# Minibinder mutations against MraZ

Target, the transcriptional regulator MraZ from Actinomycetota: MLLGAFEHTIDDKSRLTLPAKFREALSGGVVLTYGMDGCLYCYPRADWERVVEQRLAGLDPFSREGRLMQRYFFGGASETEPDKQGRVVVPAALAKSVGLGREVVVAGVRDHLEVWGRDAWNEHLREIEGSAEHVAERLATQRD

Starting binder: SEEFQEKLMRVNRELMPRFIRMAEEGQAEKVADPDFLEREIEEGMREEGIDPERNRLMVRLLLIFIRWFLRERAERAAQ

Here is the predicted structure of the unmutated complex.
Amino acid sequence: MLLGAFEHTIDDKSRLTLPAKFREALSGGVVLTYGMDGCLYCYPRADWERVVEQRLAGLDPFSREGRLMQRYFFGGASETEPDKQGRVVVPAALAKSVGLGREVVVAGVRDHLEVWGRDAWNEHLREIEGSAEHVAERLATQRD
Amino acid sequence: SEEFQEKLMRVNRELMPRFIRMAEEGQAEKVADPDFLEREIEEGMREEGIDPERNRLMVRLLLIFIRWFLRERAERAAQ
């Protein structure tokens, strides 16, 4: 599946061009939603209901966690269709919630896309690298 | 918005006790009917001032959550 990161811009009409590799899969519509890591997720509309059901699996709907998950999906999902040039409108409220400016990174993650502000993407990569180094150091010092 | 989220949460919260009672009172097949659930969801949304035709995604999301809730409750009652 697509596993690359693509530098894009959001234009003056708040539209983001989807990577060409994903346009056929997304041509039936997309759902934009809040991501867990400070990005937006972009799902094919046809897959989104299955994704929601998978996220609910194993959760207790009577718990605080279950109620928070419901609120998360209610507040963060927006459906749209790509135009003929493969562009989708990014709602201003969603873009603001994750700090998107004009310069973004679109990253493929198996069956969906993540949309990051460029600075947030670079910070995310540094955090991942730092965490991996920290774990490796702890394991090396705790021999025996 | 937060107000919009609260309205949707309220729709869910108002509908669930009724559907639970219907299931417990022998109408389990009716609350398993997606067309029935969708109509009740749309009516609840209209009562909150939300146009279901302009918010089809939220209608589908509510349907998923209600079915999830009813399924989990039925499984717990069977144990």
């Amino acid at each position: 599946m697509l596993l690359g990161a693509f530098e894009h811009t959001i234009d003056d009409k708040s539209r983001l061009t989807l990577p060409a590799k994903f346009r056929e899969a997304l041509s039936g519509g997309v759902v934009l939603t809040y991501g867990m890591d400070g990005c937006l997720y972009c799902y094919p509309r046809a897959d989104w209901e299955r994704v929601v059901e998978q996220r609910l699996a194993g959760l207790d709907p009577f718990s605080r966690e279950g109620r928070l998950m419901q609120r998360y999906f209610f507040g963060g999902a927006s459906e749209t269709e790509p135009d003929k040039q493969g562009r989708v409108v990014v709602p201003a409220a969603l873009a603001k919630s994750v700090g998107l400016g004009r310069e973004v990174v679109v990253a493929g993650v198996r069956d969906h896309l993540e949309v990051w502000g460029r600075d947030a993407w670079n910070e995310h990569l540094r955090e991942i690298e730092g965490s991996a180094e920290h774990v490796a150091e702890r394991l090396a010092t705790q021999r025996d | 918005s937060e107000e919009f989220q609260e309205k949707l949460m309220r729709v869910n919260r108002e509908l669930m006790p009724r559907f639970i009672r219907m299931a417990e009172e022998g109408q389990a097949e009716k609350v398993a009917d997606p067309d029935f659930l969708e109509r009740e969801i749309e009516e609840g949304m209209r009562e909150e001032g939300i146009d279901p035709e302009r918010n089809r995604l939220m209608v589908r999301l509510l349907l998923i959550f209600i079915r999830w809730f009813l399924r989990e409750r039925a499984e717990r009652a069977a144990q």

All structures and binding changes here come from a computational model of the interface, not from measurement.

## Round 1: leucine 62 to methionine, tryptophan 68 to glutamine

Does this variant show enhanced affinity over the starting binder?

Prediction: No, greatly diminished. Binder Leu62 originally rests on target Phe74, and binder Trp68 on target Leu56, Leu59, Pro61 and Gly66. The variant cannot be placed reliably, and neither mutation can be singled out. The starting binder remains the incumbent, the best design so far.

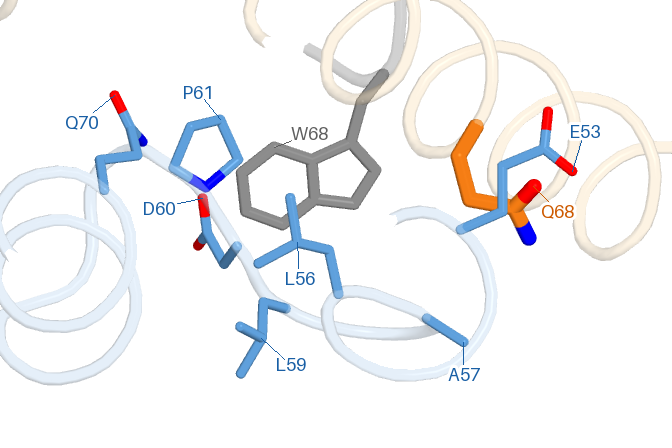
Tryptophan 68 to glutamine near target Leu56 and Pro61, with the old side chain gray, the new orange and target residues blue. These views use one predicted model apiece and draw its polar contacts as dashes; a bond that most other predictions lack is treated as absent in the text.

## Round 2: phenylalanine 65 to glutamine, phenylalanine 69 to tyrosine

Quick check on this pair: gain, loss, or wash?

Prediction: A large loss. Binder Phe65 normally meets target Leu56, Gln70, Phe73 and Phe74, while binder Phe69 covers target Pro61 and Phe62. The variant's position is uncertain, but added polarity plausibly suits these mostly oily surfaces poorly.

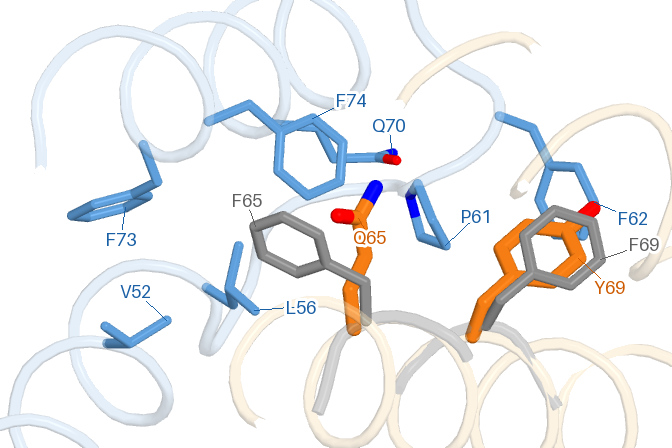
Phenylalanines 65 to glutamine and 69 to tyrosine, overlaid on the earlier pose near target Phe62 and Phe74.

## Round 3: phenylalanine 65 to leucine

Is leucine here harmful or helpful?

Prediction: Harmful, apparently. No dependable pose emerges. Leucine is still hydrophobic, which suggests that the space beside target Phe73 and Phe74 also needs the ring's size or shape.

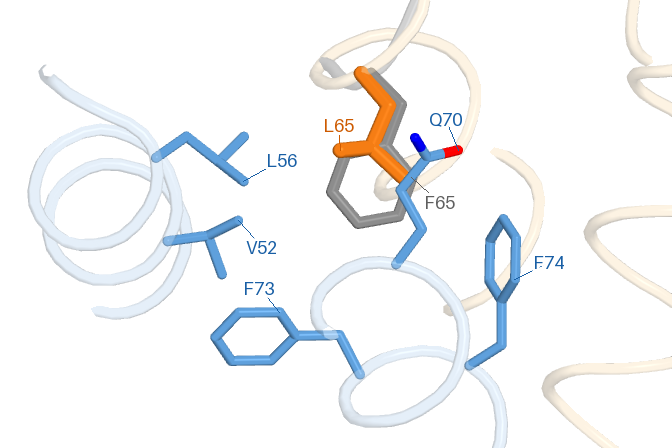
Phenylalanine 65 to leucine, overlaid on the earlier pose beside target Phe73 and Phe74.

## Round 4: glutamate 72 to valine, arginine 76 to asparagine

Do these mutations improve or worsen binding?

Prediction: They improve it, and both enter the incumbent. Binder Val72 touches target Pro61 as glutamate did, while binder Asn76 gives up arginine's salt bridge to target Asp60. Valine may better match the nonpolar proline, though neither mutation is tested alone.

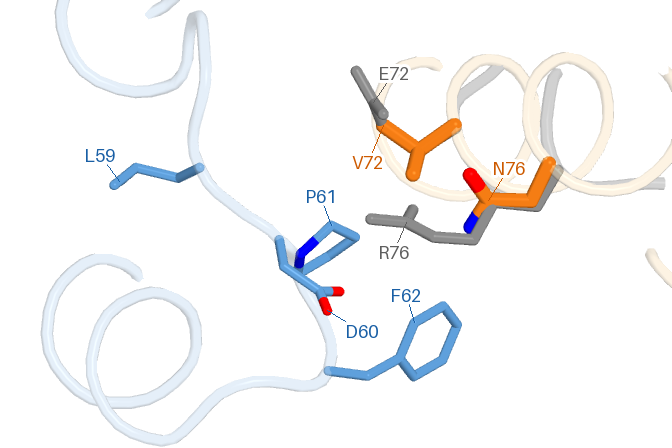
Glutamate 72 to valine and arginine 76 to asparagine near target Asp60 and Pro61.

## Round 5: tryptophan 68 to asparagine

Does this mutation compromise recognition of MraZ?

Prediction: Yes, severely. Binder Trp68 spans target Leu56, Leu59, Pro61, Gly66 and Gln70. Asparagine keeps only Leu56, adding a hydrogen bond to its backbone, which seemingly cannot replace the broad ring's coverage.

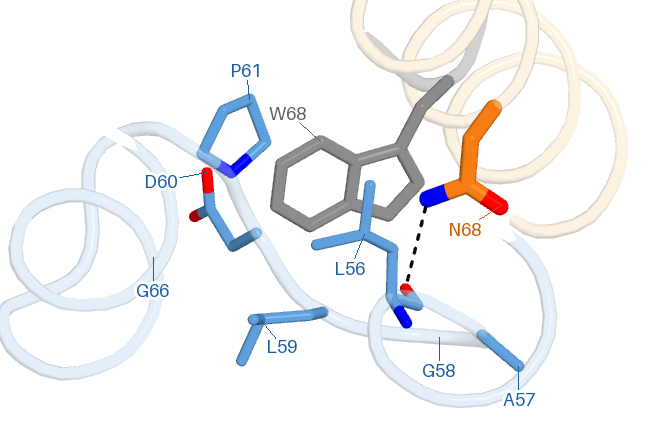
Tryptophan 68 to asparagine beside target Leu56, Leu59 and Pro61.

## Round 6: phenylalanine 69 to alanine

Does the alanine variant show enhanced affinity over the incumbent?

Prediction: Yes, enhanced, so alanine is kept. Binder Ala69 still reaches target Pro61 and Phe62, though no longer Gln70, and binder Ile20 now meets target Phe62. Removing the ring may let this target loop settle more comfortably against the binder.

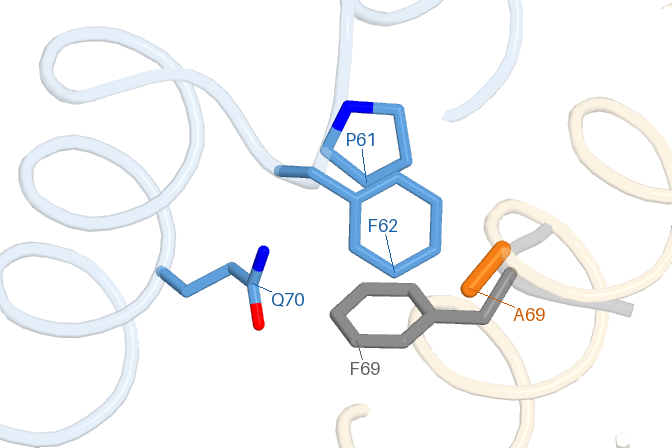
Phenylalanine 69 to alanine near target Pro61, Phe62 and Gln70.

## Round 7: tryptophan 68 to tyrosine

Is this aromatic swap a gain, a loss, or a wash?

Prediction: A loss. Binder Tyr68 hydrogen-bonds to the target backbone at Leu56, Gly58 and Leu59, but lacks tryptophan's packing against target Leu59, Asp60 and Gln70. Broad coverage appears to matter more than extra hydrogen bonds.

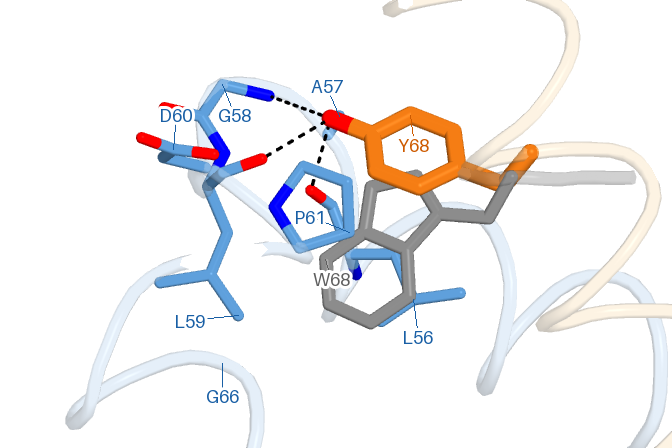
Tryptophan 68 to tyrosine beside target Leu56, Gly58 and Leu59.

## Round 8: arginine 13 to aspartate

Is this charge reversal harmful or helpful?

Prediction: Helpful, apparently, and it joins the incumbent. In the binder's first helix, Arg13 has no stable target partner, whereas Asp13 forms a salt bridge with target Arg67. Pairing opposite charges probably contributes, as may new packing elsewhere, including binder Met9 on that same arginine.

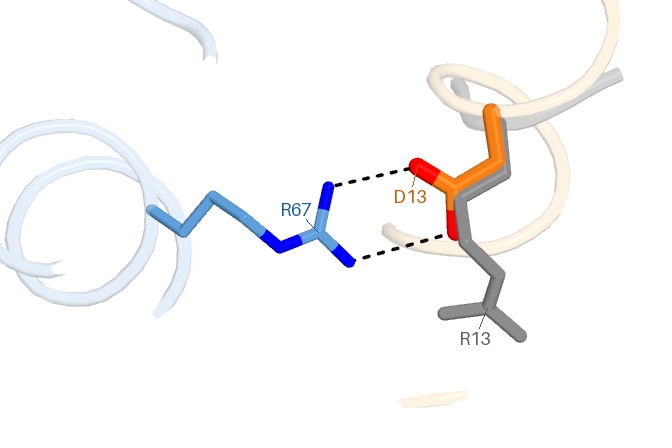
Arginine 13 to aspartate beside target Arg67.

## Round 9: isoleucine 64 to tyrosine

Can you tell me whether tyrosine here improves or worsens binding?

Prediction: It worsens it. Binder Ile64 sits against target Glu49 and Val52; tyrosine instead meets Val52, Glu53 and Leu56. Binder Arg60 trades its salt bridge with target Glu49 for one with Glu79, and binder Leu57 leaves target Val31. The larger ring may displace its neighbors.

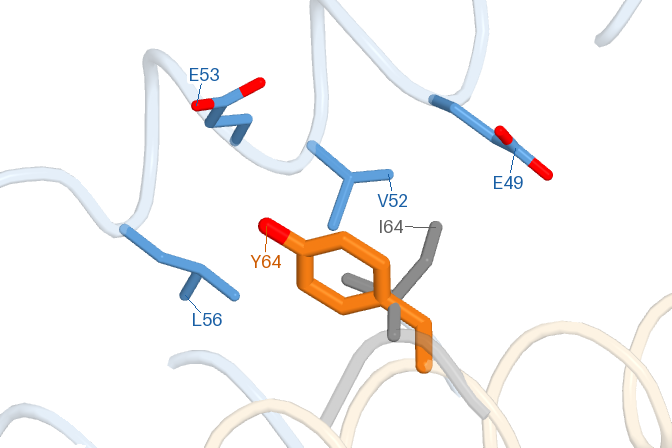
Isoleucine 64 to tyrosine near target Glu49, Val52 and Glu53.

## Round 10: tryptophan 68 to glycine, valine 72 to leucine

Does this pair compromise recognition of the target?

Prediction: Yes, badly. Binder Trp68 and Val72 both contact target Pro61 in the incumbent, but the variant has no trustworthy pose. Losing the tryptophan side chain is the likelier cause, given the other replacements there, although leucine may contribute.

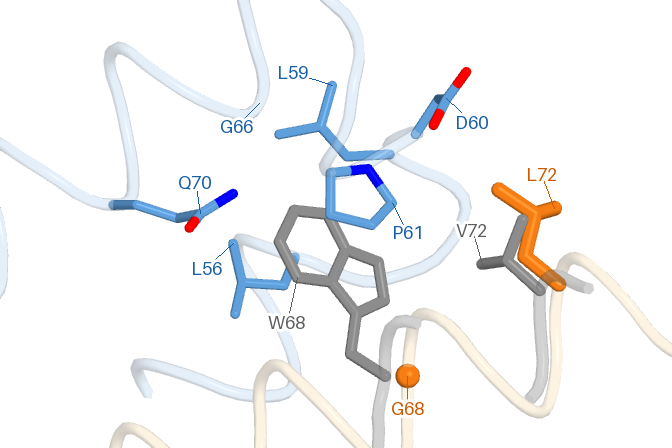
Tryptophan 68 to glycine and valine 72 to leucine near target Leu59 and Pro61.

## Round 11: leucine 57 to tyrosine

Does this variant bind more tightly than the incumbent?

Prediction: No, less tightly. Binder Leu57 nestles among target Val31, Arg45, Trp48, Ala77, Ser78 and Glu79. Tyrosine gains a hydrogen bond to target Trp48 but loses Val31, Arg45 and Ser78, suggesting a poorer fit.

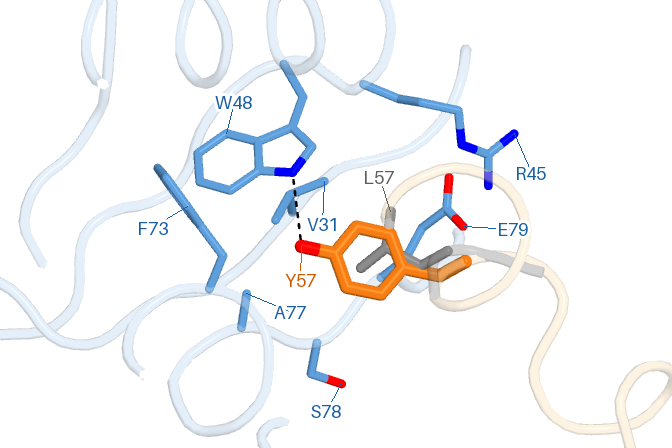
Leucine 57 to tyrosine among target Val31, Trp48 and Ala77.

## Round 12: leucine 61 to phenylalanine, phenylalanine 65 to valine

Quick check on these two: gain, loss, or wash?

Prediction: A heavy loss. Binder Phe61 keeps leucine's contacts with target Val52, Phe73 and Phe74 and adds Trp48. Binder Val65 retains only target Gln70, losing Leu56, Phe73 and Phe74. That lost packing is the likelier culprit, though the effects are not separated.

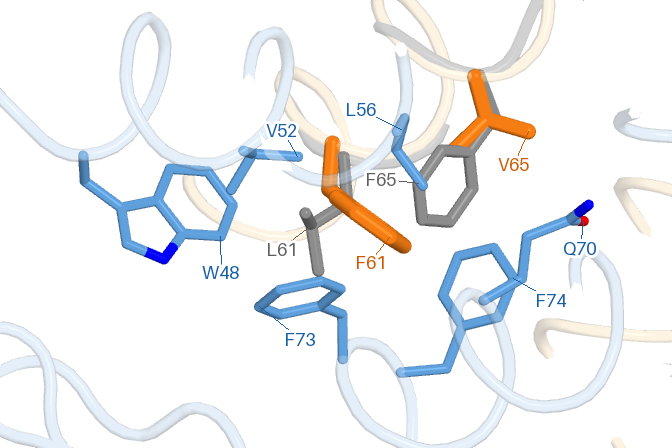
Leucine 61 to phenylalanine and phenylalanine 65 to valine near target Phe73 and Phe74.

## Round 13: isoleucine 64 to tyrosine, valine 72 to isoleucine

Is this combination harmful or helpful?

Prediction: Harmful, it seems. Binder Ile72 touches target Pro61, like valine. Binder Tyr64 again exchanges target Glu49 for Glu53 and Leu56, and binder Leu57 again loses target Val31. Since tyrosine alone also fares worse, it probably explains the result.

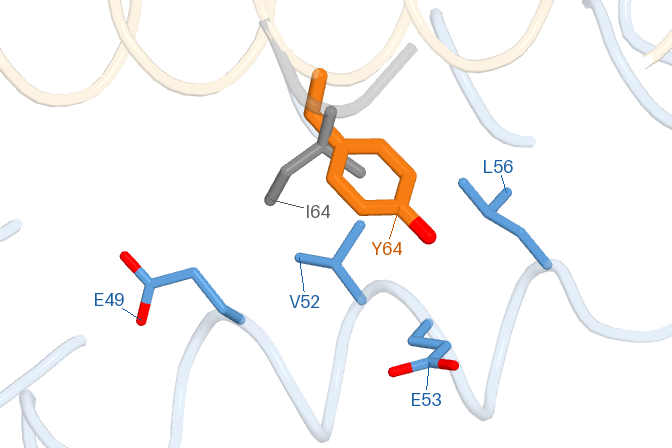
Isoleucine 64 to tyrosine beside target Val52, Glu53 and Leu56.

## Round 14: leucine 57 to arginine, alanine 69 to methionine

Does binding improve or worsen with these mutations?

Prediction: It worsens sharply. Of leucine's partners, binder Arg57 keeps only target Ala77, hydrogen-bonding to its backbone. Binder Met69 adds contact with target Phe62, while binder Met16 and Ile20 lose theirs. Both a charge in leucine's niche and renewed bulk at binder position 69 could hurt.

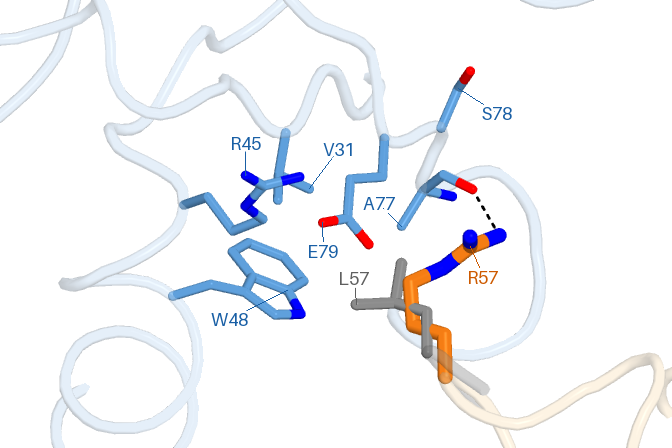
Leucine 57 to arginine near target Arg45, Trp48 and Ala77.

## Round 15: methionine 16 to valine

Does valine here compromise recognition?

Prediction: No, recognition is about the same, and the incumbent stays. Binder Val16 reaches target Phe62 just as methionine does, so a smaller hydrophobic side chain seems sufficient.

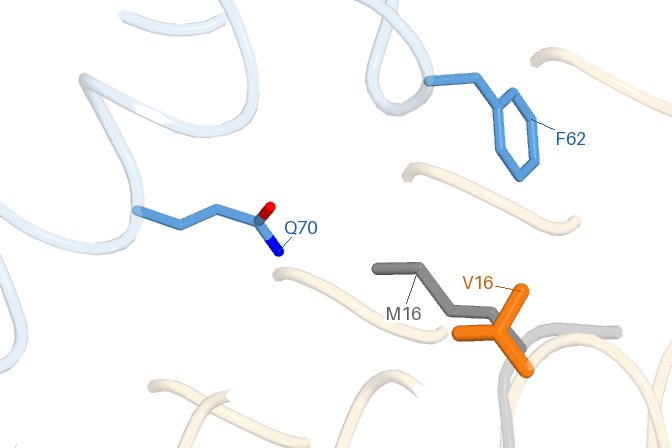
Methionine 16 to valine near target Phe62 and Gln70.

## Round 16: methionine 9 to glutamate, isoleucine 64 to valine

Does this variant show enhanced affinity over the incumbent?

Prediction: No, comparable, so neither mutation is kept. Binder Val64 preserves the contacts with target Glu49 and Val52. Binder Glu9 retains methionine's packing only at target Phe74, but forms a salt bridge to target Arg71 as binder Glu6 loses its own. These changes may roughly cancel.

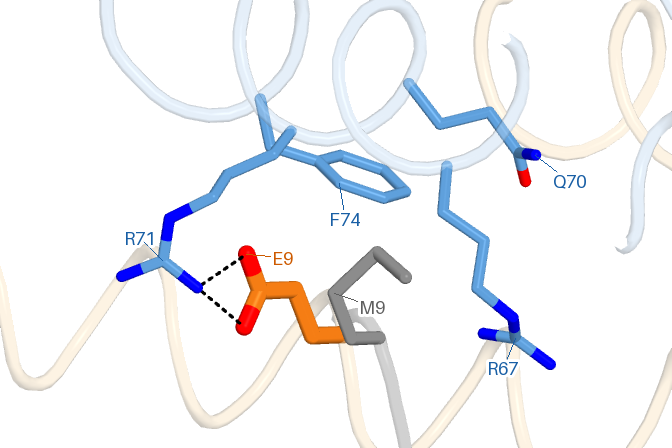
Methionine 9 to glutamate beside target Arg71 and Phe74.

## The resulting design

The best design overall is the round 8 variant: SEEFQEKLMRVNDELMPRFIRMAEEGQAEKVADPDFLEREIEEGMREEGIDPERNRLMVRLLLIFIRWALRVRAENAAQ

It carries arginine 13 to aspartate, phenylalanine 69 to alanine, glutamate 72 to valine and arginine 76 to asparagine. It is predicted to bind far better than the starting binder, with a confidently modelled interface.

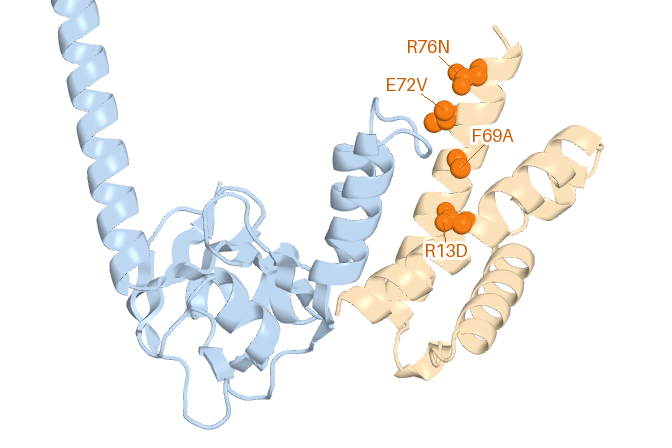
The final complex, with the target pale blue, the binder pale orange and the mutated side chains as orange spheres.

## What does MraZ want from a binder?

The predictions favor a hydrophobic face on the binder's fourth helix: Leu57 beside target Val31 and Trp48, aromatic Phe65 against target Phe73 and Phe74, and broad Trp68 across the target loop from Leu59 to Pro61.

Around these, they favor compact binder residues: isoleucine or perhaps valine at 64, alanine at 69, and valine at 72, whose gain is seen only together with Asn76. On the first helix, they favor acidic Asp13 opposite target Arg67, and accept methionine or valine at 16 against target Phe62.

They argue against shrinking binder Phe65 or Trp68, putting tyrosine at 57 or 64, and probably placing charge at 57 or bulk at 69. In these models, new hydrogen bonds do not make up for lost hydrophobic packing.